# Designing a minibinder for a bacterial putative zinc ribbon domain-containing protein

Target sequence: MSYAYCQSCARVIHNPRDLGTEADGSLNRDFCRRCYAEGCFTEPRLTRRQIISRIVPLWMKENNLTYREALVDVNHFISGLRRWQTHKTWT

Starting binder: SNVLKKFSKKDLEIILKIAKEIKEEAKEKGMSLEEVAQKLIHAIAKNGVHLTDHVIVHILMFVDDFGKQGEKDPEKLIDAIIEKLEEAIKRKQ

Modelled complex:
């Protein structure tokens, strides 16, 4: 499988089994299974601030980044994702 | 982004060589922008340079953003990547 990344949480999707699912069981290629299952976001009320707060410490640890470095990168990535676009319809 | 800061100069030089090889391949055969991204990621890993998910996402998003500007020329994309690598290597001196 070619490399892809989740449009909700910015993590790399390594396998088709990790893709999100629609209500009919078909694969969703925008989101990972942790974020999107059975045609719905698993956490429909999750805010942009909350997802950033979750990802920052993970990226700090995985990449030996300072808090400021990780925060800049995570804000950049999250702002570019389909779920978190400025004109979102899921809140 | 400071994503290249964490790589050693030696690893950056390996990545630069790979980017130049992919550029030559693109001249000969043509490639889509996505194909460039995938070949770059796979070749870096094959040459023993460790890539975290964070770095992989940086590469994929850089290529997506490049394509959104309407540019489809793989050589221009690779040249943009080479420029960033050369700048990062200079910072190690």
């Amino acid at each position: 499988m070619s490399y892809a990344y989740c449009q909700s949480c910015a993590r790399v999707i390594h396998n088709p089994r990790d893709l999100g699912t629609e209500a009919d069981g078909s694969l969703n290629r925008d989101f990972c299974r942790r974020c999107y299952a059975e045609g719905c976001f698993t956490e429909p009320r999750l805010t942009r601030r909350q997802i950033i707060s979750r990802i920052v410490p993970l990226w700090m640890k995985e990449n030996n980044l300072t808090y400021r470095e990780a925060l800049v990168d995570v804000n950049h990535f999250i702002s570019g994702l389909r779920r978190w676009q400025t004109h979102k319809t899921w809140t | 982004s400071n994503v290249l800061k964490k790589f050693s100069k030696k690893d950056l030089e390996i990545i630069l060589k790979i980017a130049k090889e992919i550029k030559e391949e693109a001249k000969e055969k043509g490639m889509s922008l996505e194909e460039v991204a995938q070949k770059l990621i796979h070749a870096i890993a094959k040459n023993g340079v460790h890539l975290t998910d964070h770095v992989i996402v940086h590469i994929l998003m850089f290529v997506d953003d490049f394509g959104k500007q309407g540019e489809k020329d793989p050589e221009k994309l690779i040249d943009a990547i080479i420029e960033k690598l050369e700048e990062a290597i200079k910072r190690k001196q």

All structures and binding outcomes here are computed predictions, not measurements.

## Round 1

What verdict would you give D64K for binding the target?

Prediction: Favourable; binding goes up.

In the binder's third helix, D64 hydrogen-bonds to target Y5. Lysine gives up that bond and only brushes target Y5 and G80, while binder L60 and M61 also lose some contact. These losses do not explain the gain, though the site may prefer a positive charge. The D64K variant becomes the parent sequence, the best design so far and the base for further mutations.

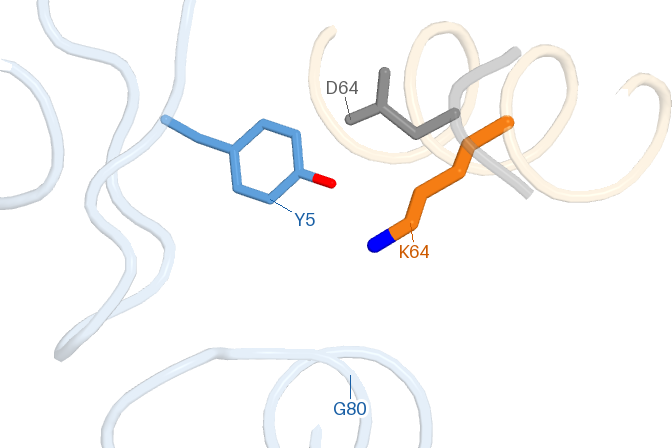
D64K near target Y5 and G80, with the old side chain gray, the new one orange and target residues blue. In every panel, a dashed line is a polar contact in that particular model; a bond that most other predictions lack is treated as absent in the text.

## Round 2

What does I41L/H42N do to affinity for the target?

Prediction: Raises it.

Both positions lie in the binder's second helix. Leucine rests against target Y3, as isoleucine did. Asparagine keeps histidine's hydrogen bond to the backbone of target M1, but shifts its packing from Y3 to M1. Binder S1 and K6 lose hydrogen bonds. The pair may fit the target's N-terminus better, though neither mutation can be credited alone. Both are carried forward.

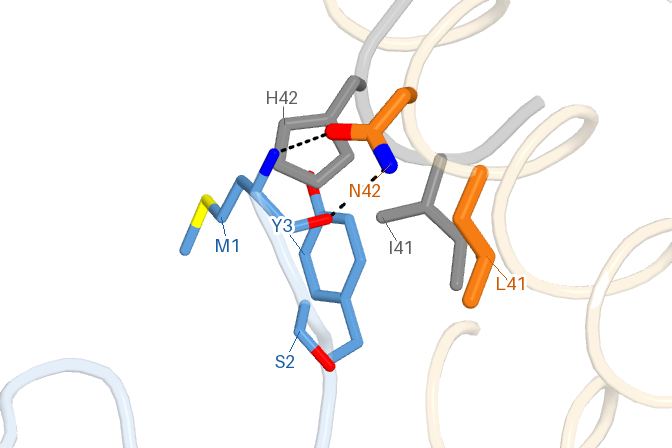
I41L/H42N beside target M1, S2 and Y3.

## Round 3

Is the D53E/V57A variant expected to bind the target more strongly?

Prediction: No, it appears to bind far more weakly.

In the third helix, binder D53 makes a salt bridge with target R11 and a hydrogen bond to H14. Glutamate has the same charge but is longer, and loses both. A57 retains valine's aromatic neighbours, target Y5, W59 and F77, and adds a backbone hydrogen bond to Y5, yet binder H54, H58 and M61 all lose packing. Misplaced charge and reduced bulk could each contribute. The parent sequence stands.

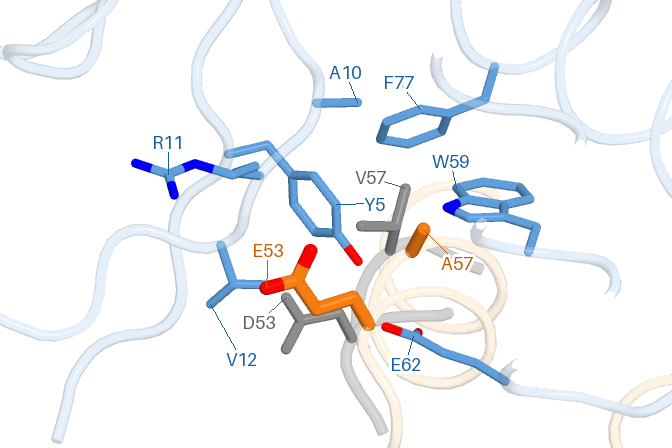
D53E/V57A among target Y5, R11, V12, W59 and F77.

## Round 4

How would you rate V57L for binding?

Prediction: Neutral; binding is about flat.

The larger leucine meets the same target rings as valine: Y5, W59 and F77. Binder S1 and D53 gain contacts while T52 and H54 lose some, so the changes may cancel. The parent sequence keeps V57.

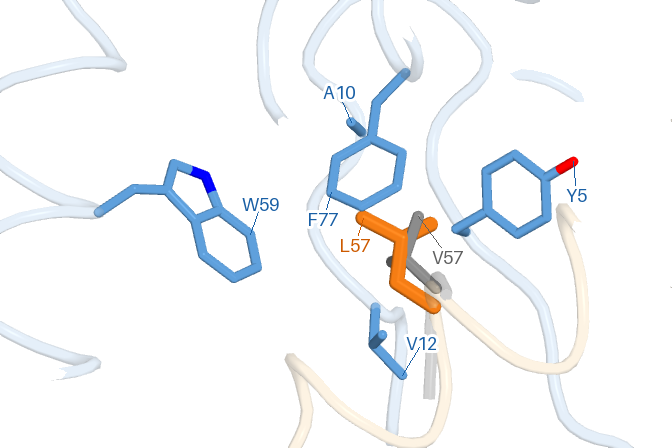
V57L with target Y5, W59 and F77.

## Round 5

What happens to affinity with L41M/I56V?

Prediction: It falls sharply.

Binder M41 still touches target Y3, and V56, in the third helix, still touches Y3 and V12. Apart from binder H54 leaving target F77, the contacts offer little explanation. Methionine is more flexible than leucine and valine is smaller than isoleucine, so the fit around target Y3 may be looser. Neither mutation is kept.

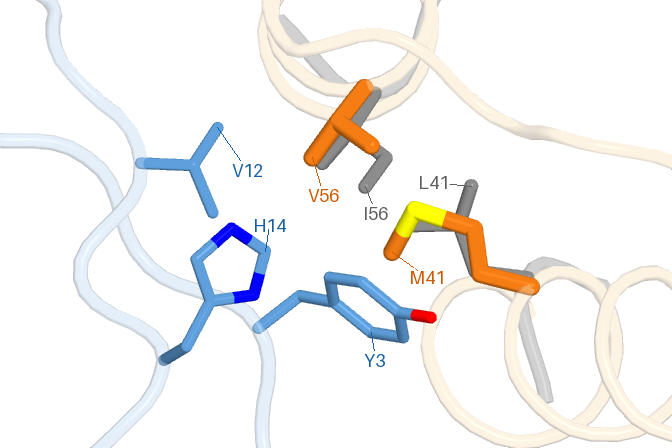
L41M/I56V near target Y3 and V12.

## Round 6

Does V3F/H54R strengthen binding?

Prediction: Yes, the variant appears to bind more strongly.

Binder position 3, in the N-terminal loop, has no persistent target contact before or after. In the third helix, R54 keeps histidine's contacts with target W59, N63 and L65, leaves F77, and turns a hydrogen bond with D73 into a salt bridge. Binder T52 loses its bond to target N63. Arginine's long stem and charged tip suit a hydrophobic patch beside an acid, making it the likelier contributor, though it is not tested alone. Both mutations join the parent sequence.

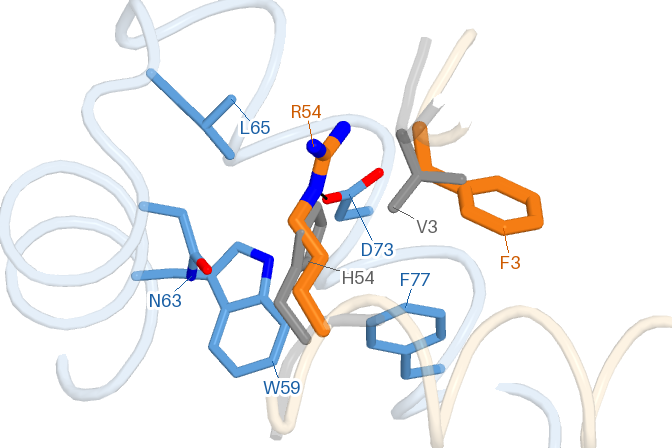
H54R and V3F, shown with target W59, N63, L65, D73 and F77.

## Round 7

What is your verdict on T52V/D53H/K68V?

Prediction: Very unfavourable; binding goes far down.

Binder T52, in the loop before the third helix, and K68, within that helix, only graze target N63 and Q85 respectively. D53 lies against target V12 and hydrogen-bonds to H14. The variant cannot be placed reliably on the target, so its contacts are unknown. Losing aspartate is a plausible cause, as in round 3, but the mutations cannot be separated. All are discarded.

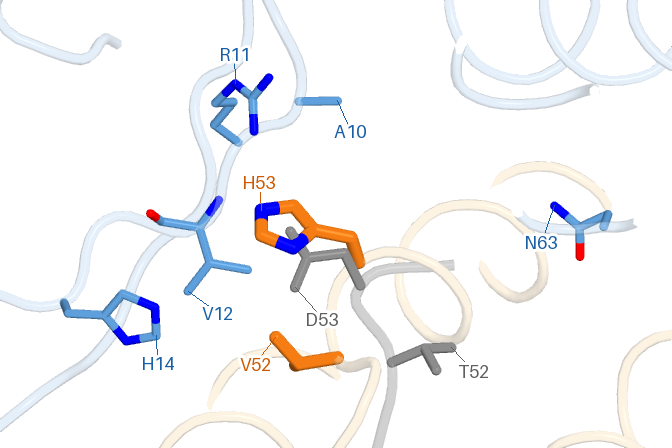
T52V and D53H, shown with target R11, V12, H14 and N63.

## Round 8

How does R54V/I56V affect affinity?

Prediction: Reduces it.

Binder V54 touches target W59, E62 and N63, but no longer reaches L65 and has no charge to pair with D73. V56 keeps isoleucine's partners, target Y3 and V12. The lost salt bridge is a natural suspect, although I56V also appears in the weaker variant of round 5. The parent sequence is unchanged.

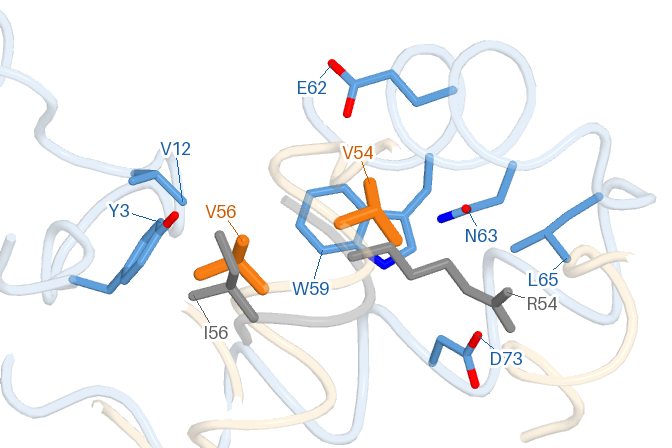
R54V/I56V with target Y3, V12, W59, N63, L65 and D73.

## Round 9

Is the L60F variant expected to bind more strongly?

Prediction: No, it appears to bind more weakly.

In the binder's third helix, both leucine and phenylalanine sit against target Y3 and Y5, and binder N42 now also touches Y3. The contacts do not account for the decline; the rigid ring may fit awkwardly among its present neighbours. L60 stays.

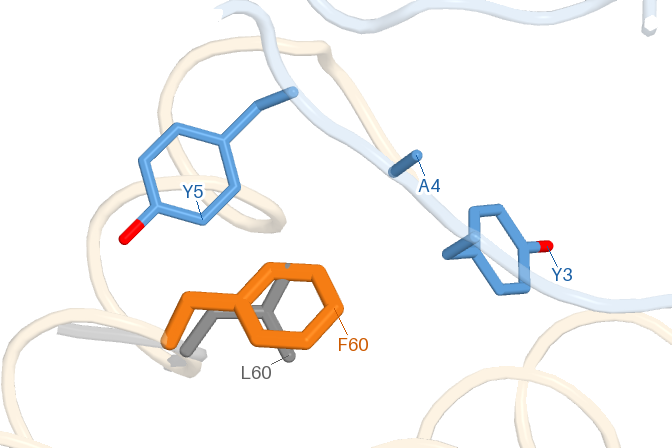
L60F beside target Y3, A4 and Y5.

## Round 10

How would you judge K6Y/Q38M for binding?

Prediction: Strongly unfavourable; binding drops a long way.

In the binder's N-terminal loop, Y6 settles against target L65, which lysine only skimmed. In the second helix, M38 preserves glutamine's packing with target S2 and Y3, but lacks the amide to hydrogen-bond with the Y3 backbone. Binder N42 and H58 also lose their bonds to target M1 and D73. These polar losses may outweigh the added packing. Neither mutation is kept.

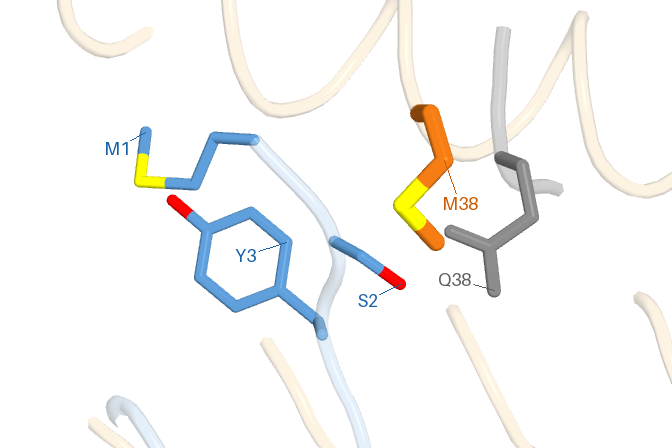
Q38M next to target M1, S2 and Y3.

## Round 11

What does M61W/K64Y do to affinity?

Prediction: Reduces it greatly.

In the third helix, binder M61 spans target Y5, F77 and G80. Tryptophan gains a hydrogen bond and packing with target H76 but leaves Y5. K64, which in the parent sequence now bonds to the target G80 backbone, becomes a tyrosine with just a glancing contact to Q85. The rings may be poor substitutes for flexible chains here. Both mutations are dropped.

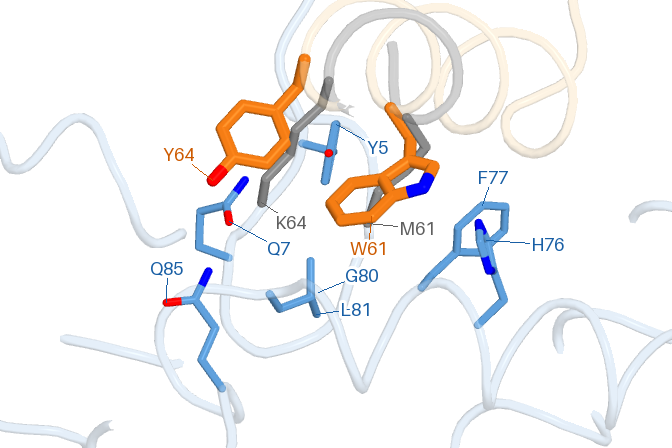
M61W/K64Y among target Y5, H76, F77, G80 and Q85.

## Round 12

Does L41V/H58W make a stronger binder?

Prediction: No, it appears much weaker.

Binder V41 still meets target Y3. In the third helix, H58 hydrogen-bonds to target D73 and leans on F77, whereas tryptophan loses the bond and makes only faint contact with H76 and F77. Binder R54 loses its D73 salt bridge and its contacts with target N63 and L65, gaining L58 instead. The bulky ring may disturb this whole region, though L41V could share the cost. The parent sequence stands.

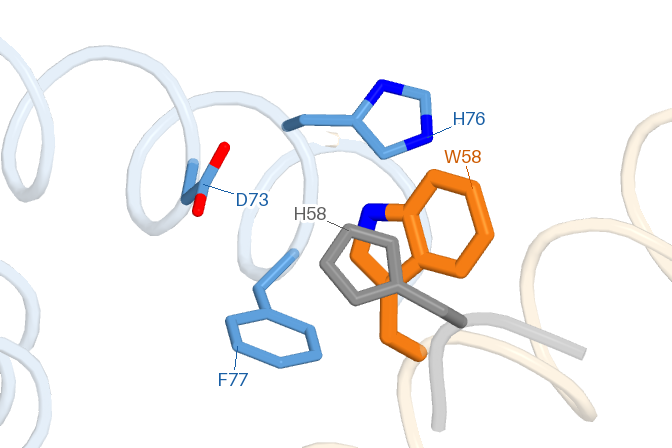
H58W near target D73, H76 and F77.

## Round 13

What verdict would you give V57L/L60F/D65Y?

Prediction: Favourable; binding goes up.

All three lie in the binder's third helix. Valine at 57 touches target Y5 and F77; leucine adds A10, V12 and W59. F60 keeps leucine's partners, target Y3 and Y5. D65 hardly reaches target H76, whereas tyrosine lies against H76 and G80 and hydrogen-bonds to their backbones.

Earlier, V57L alone is predicted to be neutral and L60F alone unfavourable. This suggests that Y65 supplies the gain or that the mutations work together. All three enter the parent sequence.

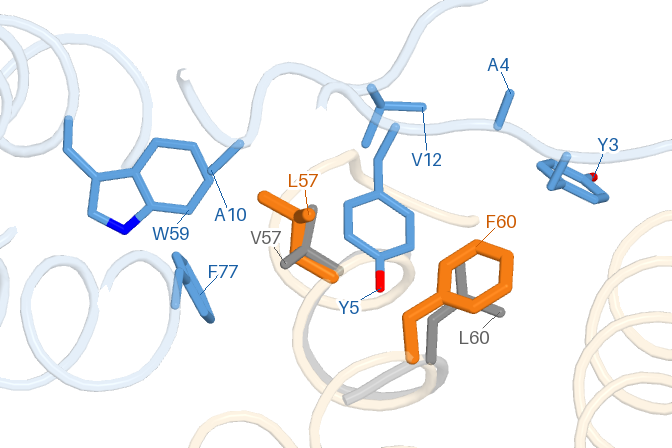
V57L and L60F with target Y3, Y5, A10, V12, W59 and F77.

## Round 14

What happens to affinity with S1D/L57Y?

Prediction: It falls steeply.

Binder S1, at the start of the chain, has no lasting target contact, while L57 sits among target Y5, A10, V12, W59 and F77. The variant yields no trustworthy bound structure. Tyrosine may be too large and polar for that hydrophobic pocket, although an effect of S1D cannot be excluded. Neither is kept.

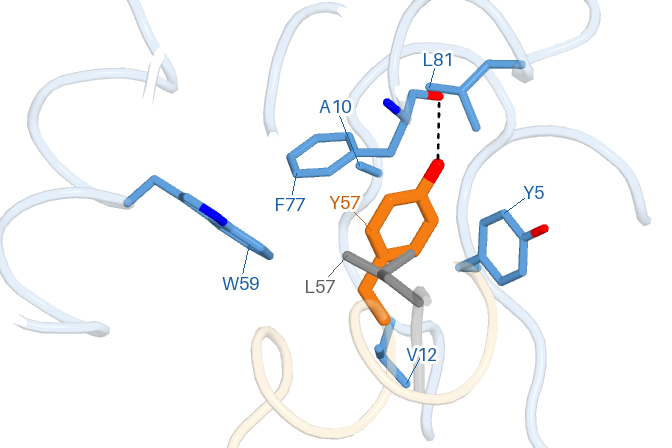
L57Y with target Y5, A10, V12, W59 and F77.

## Round 15

Is the M61L variant expected to bind more strongly?

Prediction: No, it appears to bind far more weakly.

Binder M61 now touches target Y5, H76 and F77. Leucine holds H76 and F77 but loses Y5, as tryptophan does in round 11. Binder K64 also loses its hydrogen bond to target Q7 and its packing with G80, and D53 its packing with target H14. Methionine's slender, unbranched chain seems better able to span this site. M61 stays.

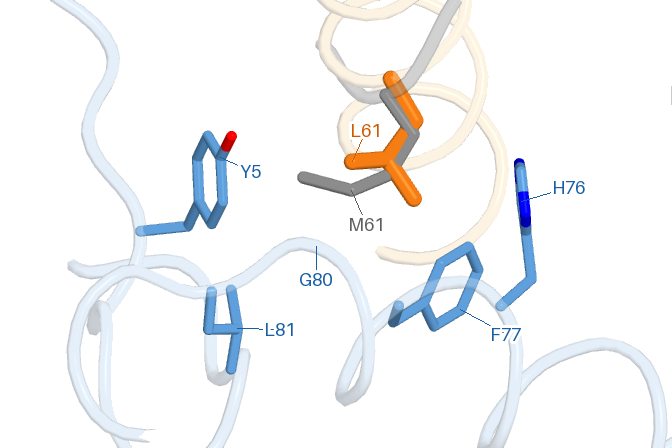
M61L among target Y5, H76 and F77.

## Round 16

How would you rate I56T/F60I for binding?

Prediction: Very unfavourable; binding goes far down.

The smaller, polar threonine at binder position 56 keeps target Y3 but loses V12. Isoleucine at 60 keeps target Y5 but loses Y3. Each old side chain bridges target residues that its replacement fails to link, which probably loosens the hydrophobic centre of the interface. Both mutations are discarded.

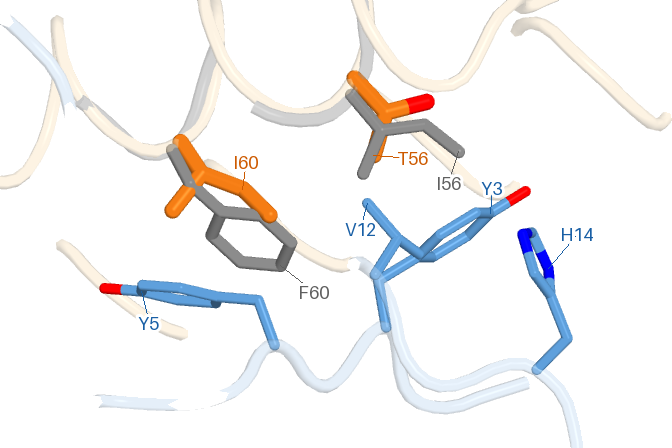
I56T/F60I beside target Y3, Y5 and V12.

## Round 17

What does Y65K do to affinity?

Prediction: Reduces it.

Binder Y65 packs against target H76 and G80 and hydrogen-bonds to their backbones, while lysine finds no stable partner. This lone mutation supports a contribution from tyrosine in round 13: its ring can cover the surface left open by glycine, with a hydroxyl available for bonding. Y65 stays.

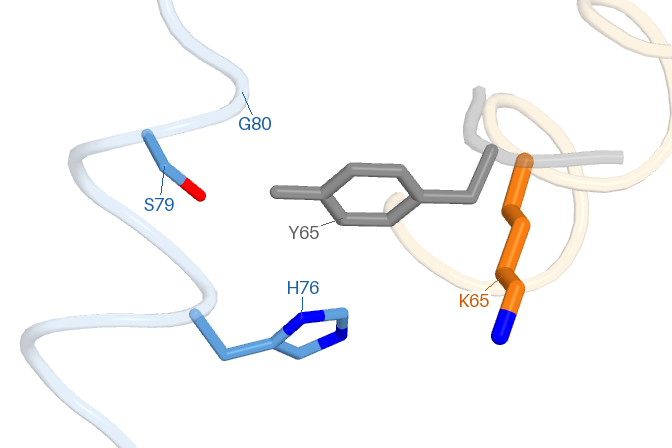
Y65K near target H76, S79 and G80.

## The best design

The round 13 variant is the best overall, carrying V3F/I41L/H42N/H54R/V57L/L60F/D64K/D65Y. It is predicted to bind far better than the starting binder, with a confidently modelled interface.

Final sequence: SNFLKKFSKKDLEIILKIAKEIKEEAKEKGMSLEEVAQKLLNAIAKNGVHLTDRVILHIFMFVKYFGKQGEKDPEKLIDAIIEKLEEAIKRKQ

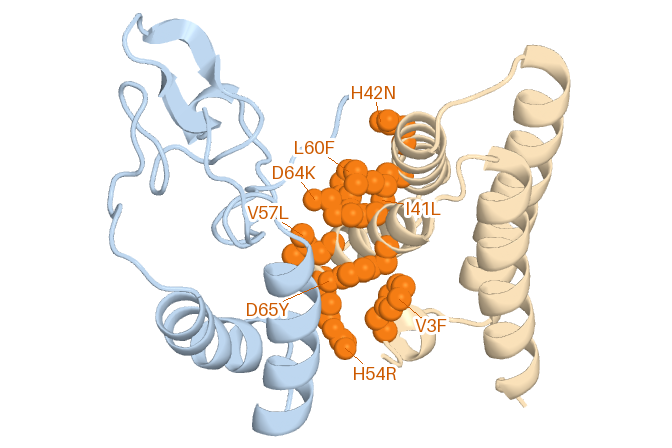
The final complex, with the target pale blue, the binder pale orange and side chains that differ from the start as orange spheres.

## What this target wants

The predictions favor a hydrophobic centre on the binder's third helix. I56 bridges target Y3 and V12, L57 fills the pocket by Y5, W59 and F77, and flexible M61 links Y5 to H76 and F77. F60 covers target Y3 and Y5, though it is favored only together with L57 and Y65.

Around this centre, they favor well-placed polar groups: binder D53 at target H14, R54 and H58 at target D73, K64 near target Q7 and G80, and Y65 along the backbone of target H76 and G80. On the second helix, binder Q38 and N42 hydrogen-bond to the target's N-terminal backbone, while L41 rests against target Y3.

The clearest changes to avoid are leucine at binder position 61 and lysine at 65, each tested alone. With less certainty, because they come in combinations, the predictions also disfavor shrinking 56, alanine or tyrosine at 57, tryptophan at 58 or 61, and giving up the polar bonds of Q38, D53 or R54.